# Designing a nanobody against a YafQ family toxin

The target is a type II toxin-antitoxin system YafQ family toxin from an unclassified Bifidobacterium.

Target sequence, possibly one domain of the protein: MYELSFSKEFLRDAKKLKKKHYDMGKLYEVFHVLERGDAETLRRKYRDHQLKGDLKAYRELHVEADWLLIYRVEENILLITLMRTGSHDQLLR

Starting nanobody, numbered sequentially along the chain: QVQLVESGGALVQPGGSLRLSCAASGFTLSDSLVRWYRQAPGKEREWVAGMLMIANKTSYEDSVKGRFTISRDDARNTVYLQMNSLKPEDTAVYYCNVVGDENYWGQGTQVTVSS

The predicted pose of the binder on its target:
């Protein structure tokens, strides 16, 4: 249903996580759920939510406890852009 | 100009093998998610296999596991789908899809498995 796109920042983040030996298969599983638009799985399994304030154009989910994925949804063209991924400390700084 | 070109589709007998190619120009595949889809006449396009290139992680639809394998050649900016033990139900147009800065589709290559 949705198409995916990767920002350059997301790609840099993902390469860092691979070098740190994160299980990248878990990230790949999330892509399928995002593309389906499976809001129930996103909410229940991945604790997906809209970010607040200046970042309310973005959503955040948890691939794992301290592994975040930040993305943007353009509903009019059914496009999801992956923006950033990594730990709280890396993404908040 | 950005392009994806599939090739390698042919007519083969059941039990045979084919290797499909997806070659990209105008952008680099090594930072992308590359997927193969297929569409038989009168049916919806279905996902077959994918590779998250930055992680070298592959995934396959259940009906093709053990028979189909994705591989890559970064020097040629190309991804391959090796198809072994082909069955008549594998007959379809096969499409390459690439997720990167944008979402790209090739024009397709015909695979026909028939006696």

All structures and binding effects described here are predicted by computer, and none has been measured.

## CDR3 and the target's N-terminal strand

What does N103A do to the starting design, our first reference? The binder's N103, in CDR3, rests against target E3 and hydrogen bonds to the backbone of L4. Computed binding goes down, and the variant cannot be placed reliably on the target. Alanine has no amide, so the lost hydrogen bond is a likely cause.

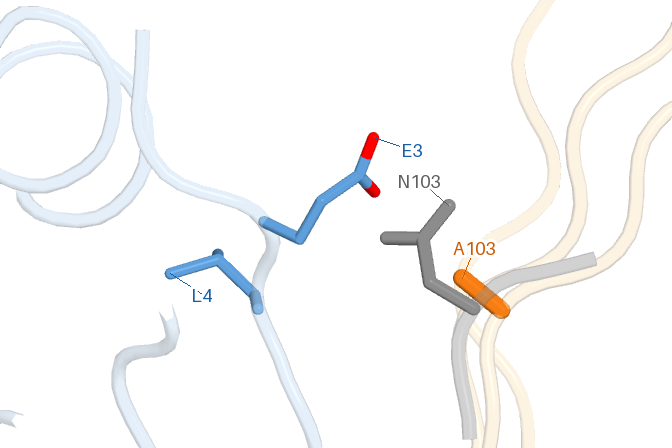
N103A near target E3 and L4, with the old side chain in gray, the new one in orange and target residues in blue. Dashes in these pictures mark polar contacts in a single prediction; some don't hold up in repeat predictions, and the text doesn't count them.

How does N103F fare, with an aromatic ring replacing that same amide beside target E3 and L4? Again computed binding goes down and the pose is uncertain. With both a small and a large nonpolar residue falling short, hydrogen bonding seems to matter more here than size.

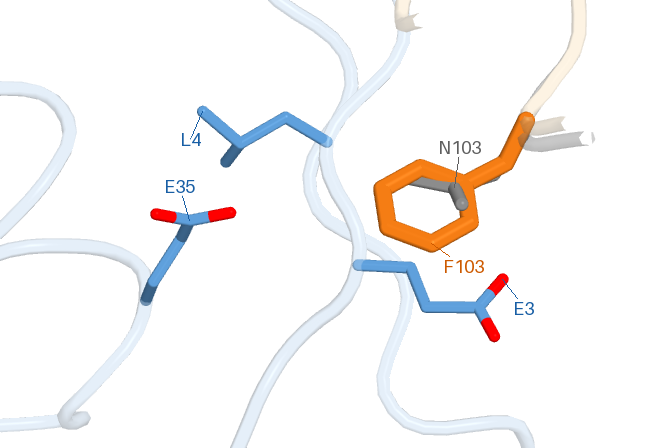
N103F with target E3, L4 and E35.

## CDR2 and CDR1 against the helices

What happens with K57P in CDR2, where the lysine only grazes target G25 and Y28? Computed binding goes up, and this variant becomes the reference. Proline settles against target M24, G25 and Y28, while binder A55 reaches target K18 and binder S59 gains a hydrogen bond to target H32. The compact ring probably suits this shallow helical surface and may also steady the binder's backbone.

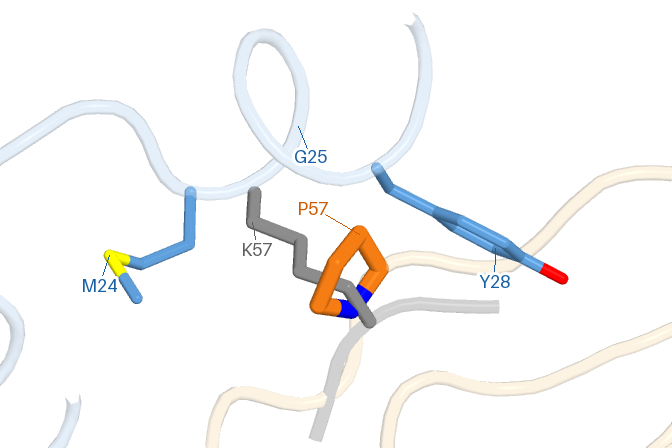
K57P beside target M24, G25 and Y28.

How does A55D compare, given that the CDR2 alanine touches target K18 and M24? Computed binding holds about level, so the reference stays. Aspartate keeps both contacts but forms no salt bridge with K18, which may be why the charge earns nothing. Binder I54 trades target L11 for K18, and binder N103 gains a hydrogen bond to target E3.

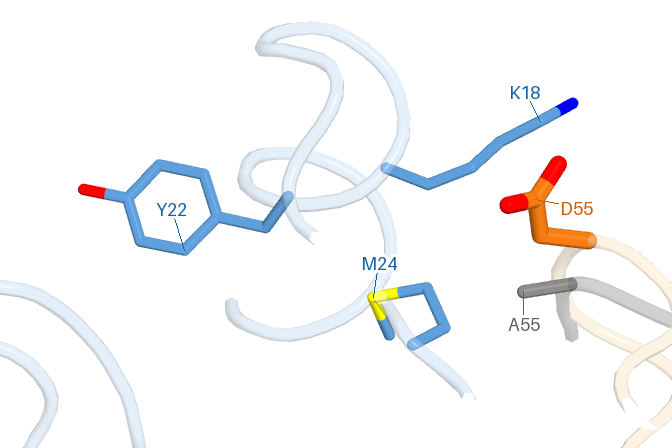
A55D among target K18, Y22 and M24.

What about G50D, at a CDR2 glycine whose backbone hydrogen bonds to target Y28? Computed binding goes down sharply. Aspartate keeps that bond and adds its own hydrogen bond and packing with Y28. However, binder I54 loses target L11, P57 loses target M24, and S59 loses its bond to target H32. A side chain here seems to displace its neighbors, and partly burying a charge may add to the cost.

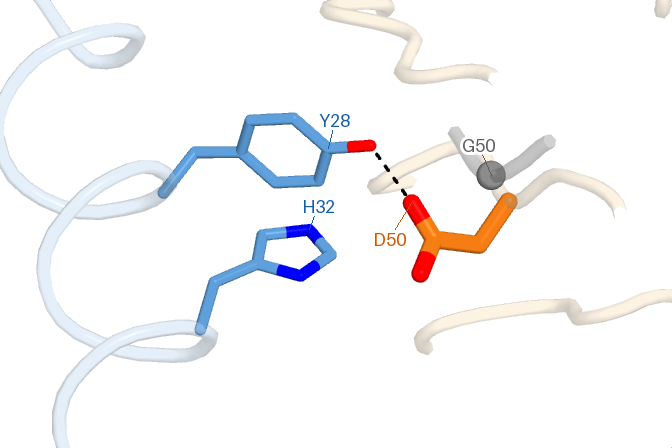
G50D next to target Y28 and H32.

What follows from I54T, where the CDR2 isoleucine lies against target L11 and A14? Computed binding goes down by a wide margin, and no dependable pose emerges. Threonine is shorter and carries a hydroxyl, likely a poor match for this nonpolar patch.

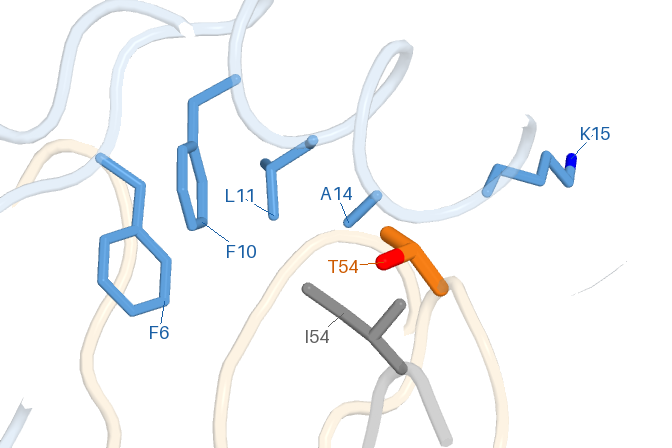
I54T with target F6, F10, L11, A14 and K15.

Does S59N change anything? This CDR2 serine touches target Y28 and hydrogen bonds to H32. With asparagine, computed binding goes down. The Y28 contact survives but the H32 bond disappears, suggesting that the longer side chain puts its polar atoms in the wrong place.

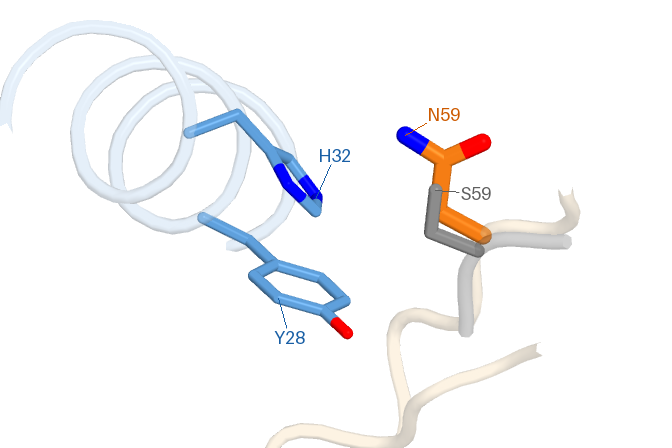
S59N beside target Y28 and H32.

How does the interface respond to L33I in CDR1, where leucine nestles against target F6 and Y28? Computed binding goes down steeply, leaving the binder's placement in doubt. The two residues are isomers, but isoleucine branches closer to the backbone, so the aromatic patch probably demands a particular shape as well as hydrophobicity.

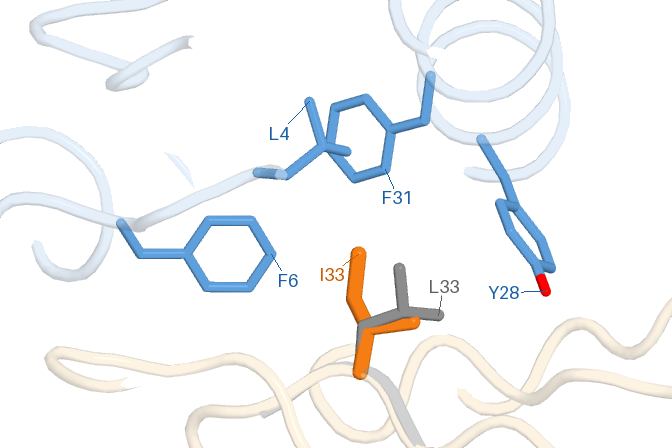
L33I, laid onto the reference's pose, with target L4, F6, Y28 and F31.

What does P57M bring to the spot where proline meets target M24, G25 and Y28? Computed binding goes down a long way, and the predicted complex is unreliable. Methionine is nonpolar too, so the missing ingredient may be proline's compactness or rigidity.

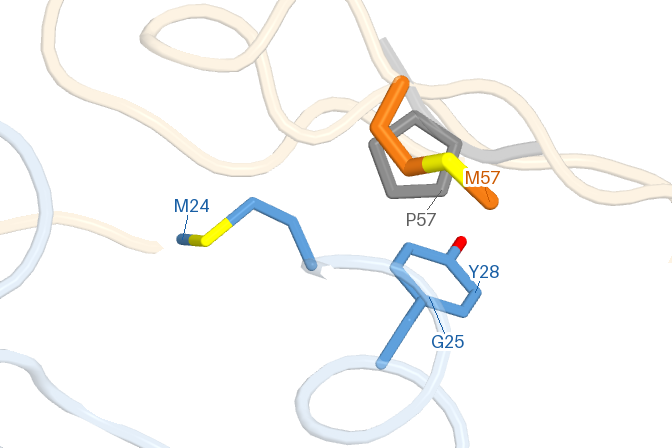
P57M near target M24, G25 and Y28.

Where does L52I lead? This CDR2 leucine sits against target F6, Y28 and F31. Computed binding goes down heavily, with no trustworthy pose to inspect. As at binder position 33, moving the branch point likely spoils a close fit among the aromatic rings.

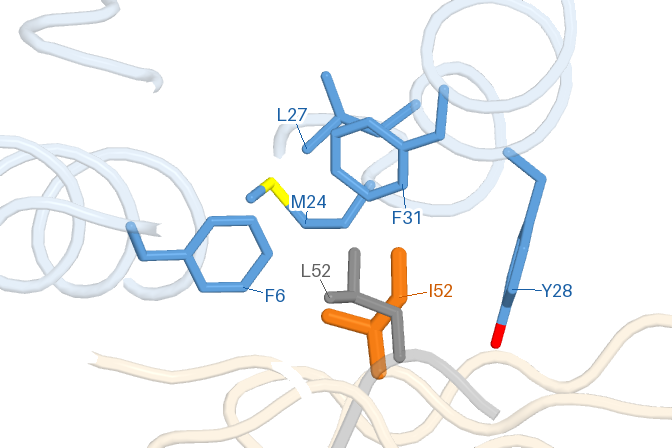
L52I with target F6, M24, L27, Y28 and F31.

What is the effect of I54F, at the isoleucine touching target L11 and A14? Computed binding is essentially unchanged, and the reference is kept. Phenylalanine retains both contacts and reaches target F6. Meanwhile binder L52 loses F6, A55 loses target K18, and S59 loses its bond to target H32. There appears to be room for a larger hydrophobic residue, with gains and losses canceling.

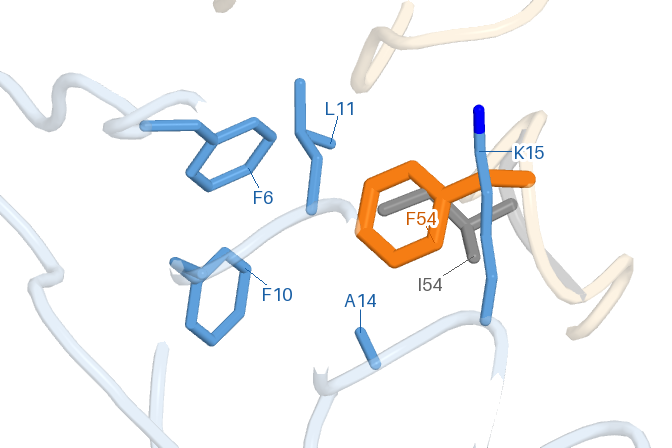
I54F with target F6, F10, L11, A14 and K15.

## The CDR3 loop and position 57

How does V99W play out in CDR3, where valine contacts target L4 and F6? Computed binding goes down drastically, and the binder finds no convincing position. Tryptophan is probably too bulky for this space and could disrupt the backbone hydrogen bonds from neighboring G100 to target S5 and F6.

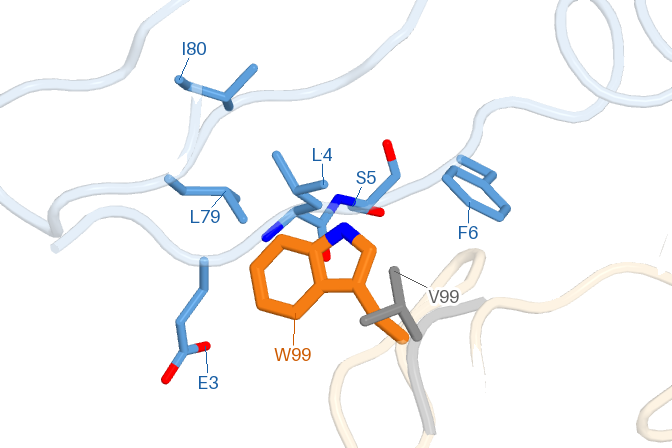
V99W, laid onto the reference's pose, with target E3, L4, S5, F6, L79 and I80.

And E102Q, at a CDR3 glutamate that just brushes target S5? Computed binding goes up, and the substitution joins K57P in the reference. Glutamine touches S5 just as lightly, so the contacts do not explain the gain. Removing a negative charge near the strand that carries target E3 is one possibility.

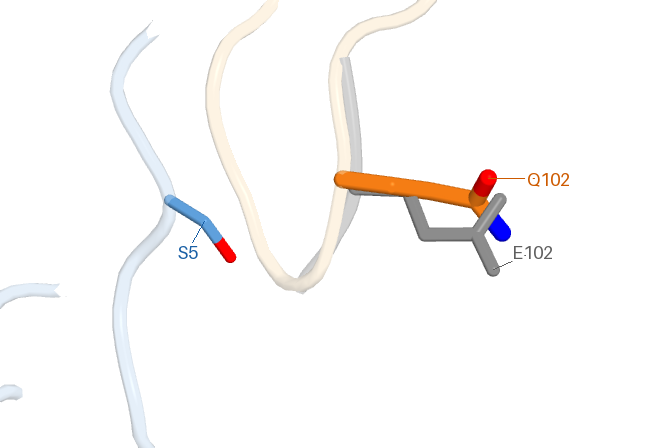
E102Q beside target S5.

What does P57M do in this updated reference, where proline still covers target M24, G25 and Y28? Once more, computed binding goes down sharply. This time the pose can be read, and methionine keeps the same partners. Binder L33 gains target F31 and V99 gains target S5, but binder L52 loses target F6 and F31, and binder D31 loses target L11. The longer side chain seems to shift the binder enough to loosen the hydrophobic core.

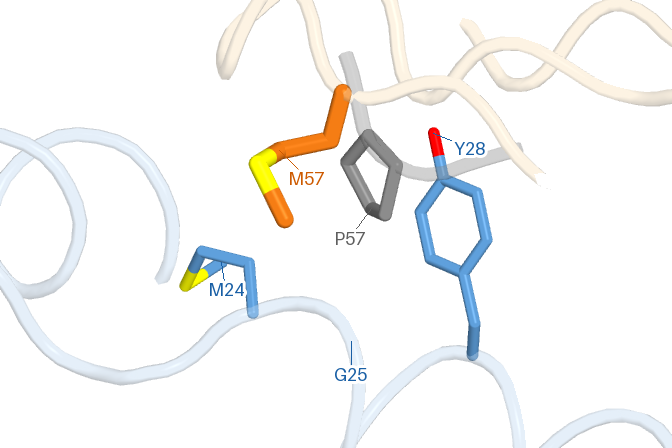
P57M in the E102Q background, with target M24, G25 and Y28.

What comes of D101T, at a CDR3 residue whose backbone hydrogen bonds to target S5? Computed binding goes up, making this the new reference. Threonine gives up that bond and only skims target S5, F6, S7, K8 and L11, while binder N103 no longer rests against target E3. These contacts offer no clear explanation, though this is another gain from neutralizing an acidic residue in CDR3.

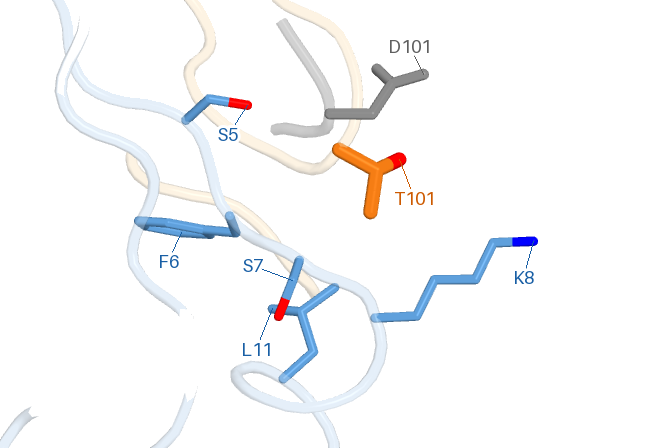
D101T with target S5, F6, S7, K8 and L11.

## CDR2 around the target's L11, M24 and Y28

How does G50I compare with a glycine that now makes only faint contact with target Y28? Computed binding goes down. Isoleucine presses against Y28, and the backbones of binder L52 and P57 gain hydrogen bonds to it. Yet target F31 passes from binder L52 to L33, binder D31 loses target L11, and S59 loses its bond to target H32. As with aspartate, filling this space appears to unsettle the surrounding fit.

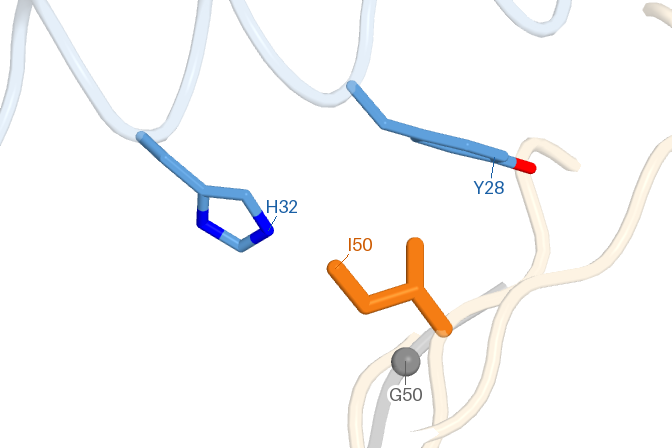
G50I next to target Y28 and H32.

What does I54V do where isoleucine now spans target L11, A14 and K15? Computed binding goes down. Valine holds only K15, and the exchange at F31 and the losses at L11 and H32 seen with G50I recur. Taken with threonine and phenylalanine, this suggests position 54 needs a nonpolar side chain with at least isoleucine's reach.

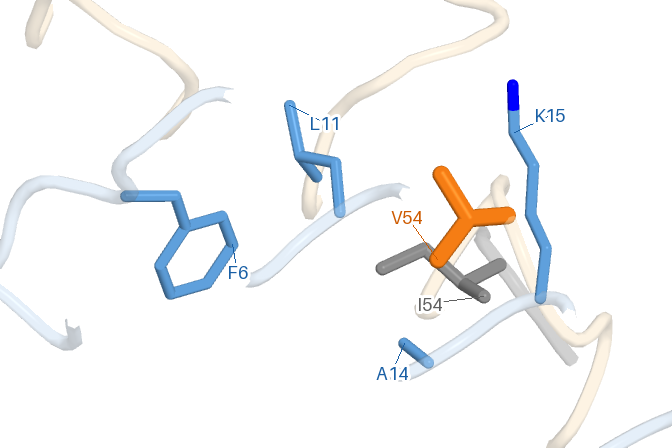
I54V with target F6, L11, A14 and K15.

What about A55G, which removes the methyl group lying against target K18 and M24? Computed binding goes down. Glycine loses M24 and hardly reaches K18, while binder L52 loses target F31, I54 loses target L11, and S59 loses its H32 bond. Since aspartate is tolerated here, the likely requirement is having a side chain, either for contact or to limit the loop's flexibility.

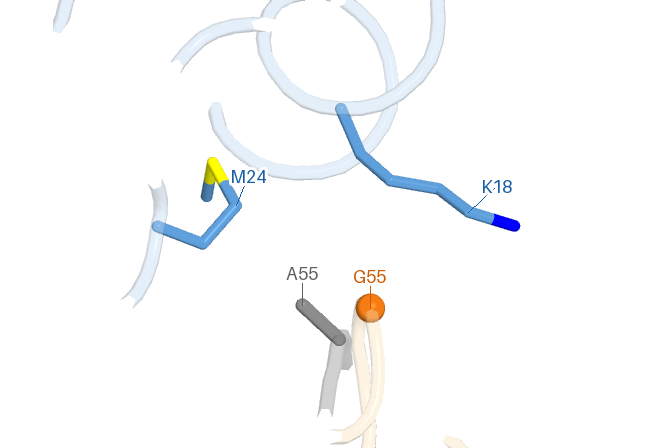
A55G beside target K18 and M24.

How does P57E fare in place of the proline on target M24, G25 and Y28? Computed binding goes down severely. Glutamate keeps M24 and G25 but loses Y28 and brings its charge close to target D23. A new backbone hydrogen bond from binder A55 to target K18 does not compensate. Repulsion probably compounds the loss of the compact ring.

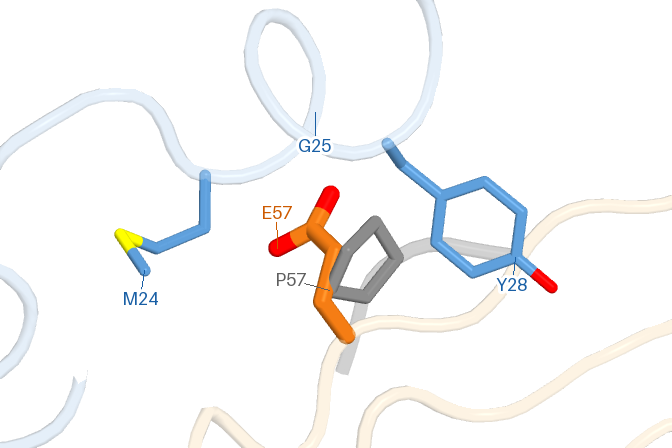
P57E near target M24, G25 and Y28.

## What the target wants from a binder

The best design carries K57P, D101T and E102Q. Its computed binding is far above that of the starting nanobody, and its interface is predicted with confidence.

Final sequence: QVQLVESGGALVQPGGSLRLSCAASGFTLSDSLVRWYRQAPGKEREWVAGMLMIANPTSYEDSVKGRFTISRDDARNTVYLQMNSLKPEDTAVYYCNVVGTQNYWGQGTQVTVSS

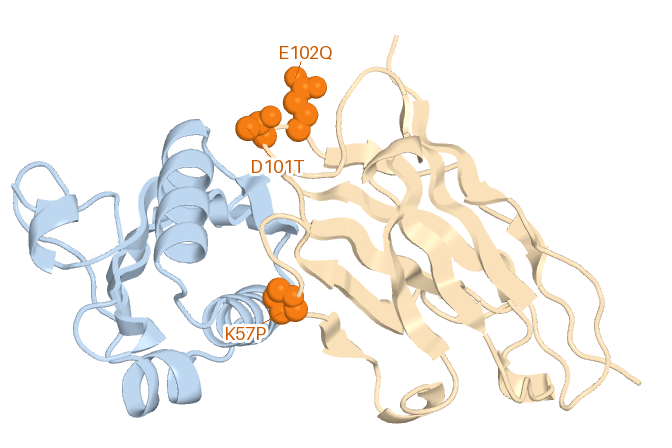
The final complex, with the target in pale blue, the binder in pale orange and side chains that differ from the start as orange spheres.

The predictions favor a closely fitted hydrophobic core on the target's F6, Y28 and F31. Binder L33 and L52 supply it, and neither tolerates isoleucine. Binder position 54 needs a sizable nonpolar residue against target L11 and A14, with isoleucine and phenylalanine doing about equally well. Position 55 prefers alanine or aspartate to glycine.

Along the helix bearing target M24 and Y28, the models favor proline at binder position 57, glycine at 50, and serine at 59 to bond with target H32. On the target's strand they favor valine over tryptophan at binder position 99 and asparagine at 103 to bond with the L4 backbone. Neutral threonine and glutamine are preferred to the original acids at 101 and 102.

Other contacts in the final model go untested: the backbone bonds from binder G100 to target S5 and F6, binder W47 against target H32, and the salt bridges from binder D31 to target K15 and binder R35 to target E35.

The predictions argue against adding bulk at binder positions 50 and 99, shortening 54, or putting a long side chain at 57, particularly an acidic one near target D23. They also caution against judging a substitution by its own new contacts, since local gains here often come with losses elsewhere in the interface.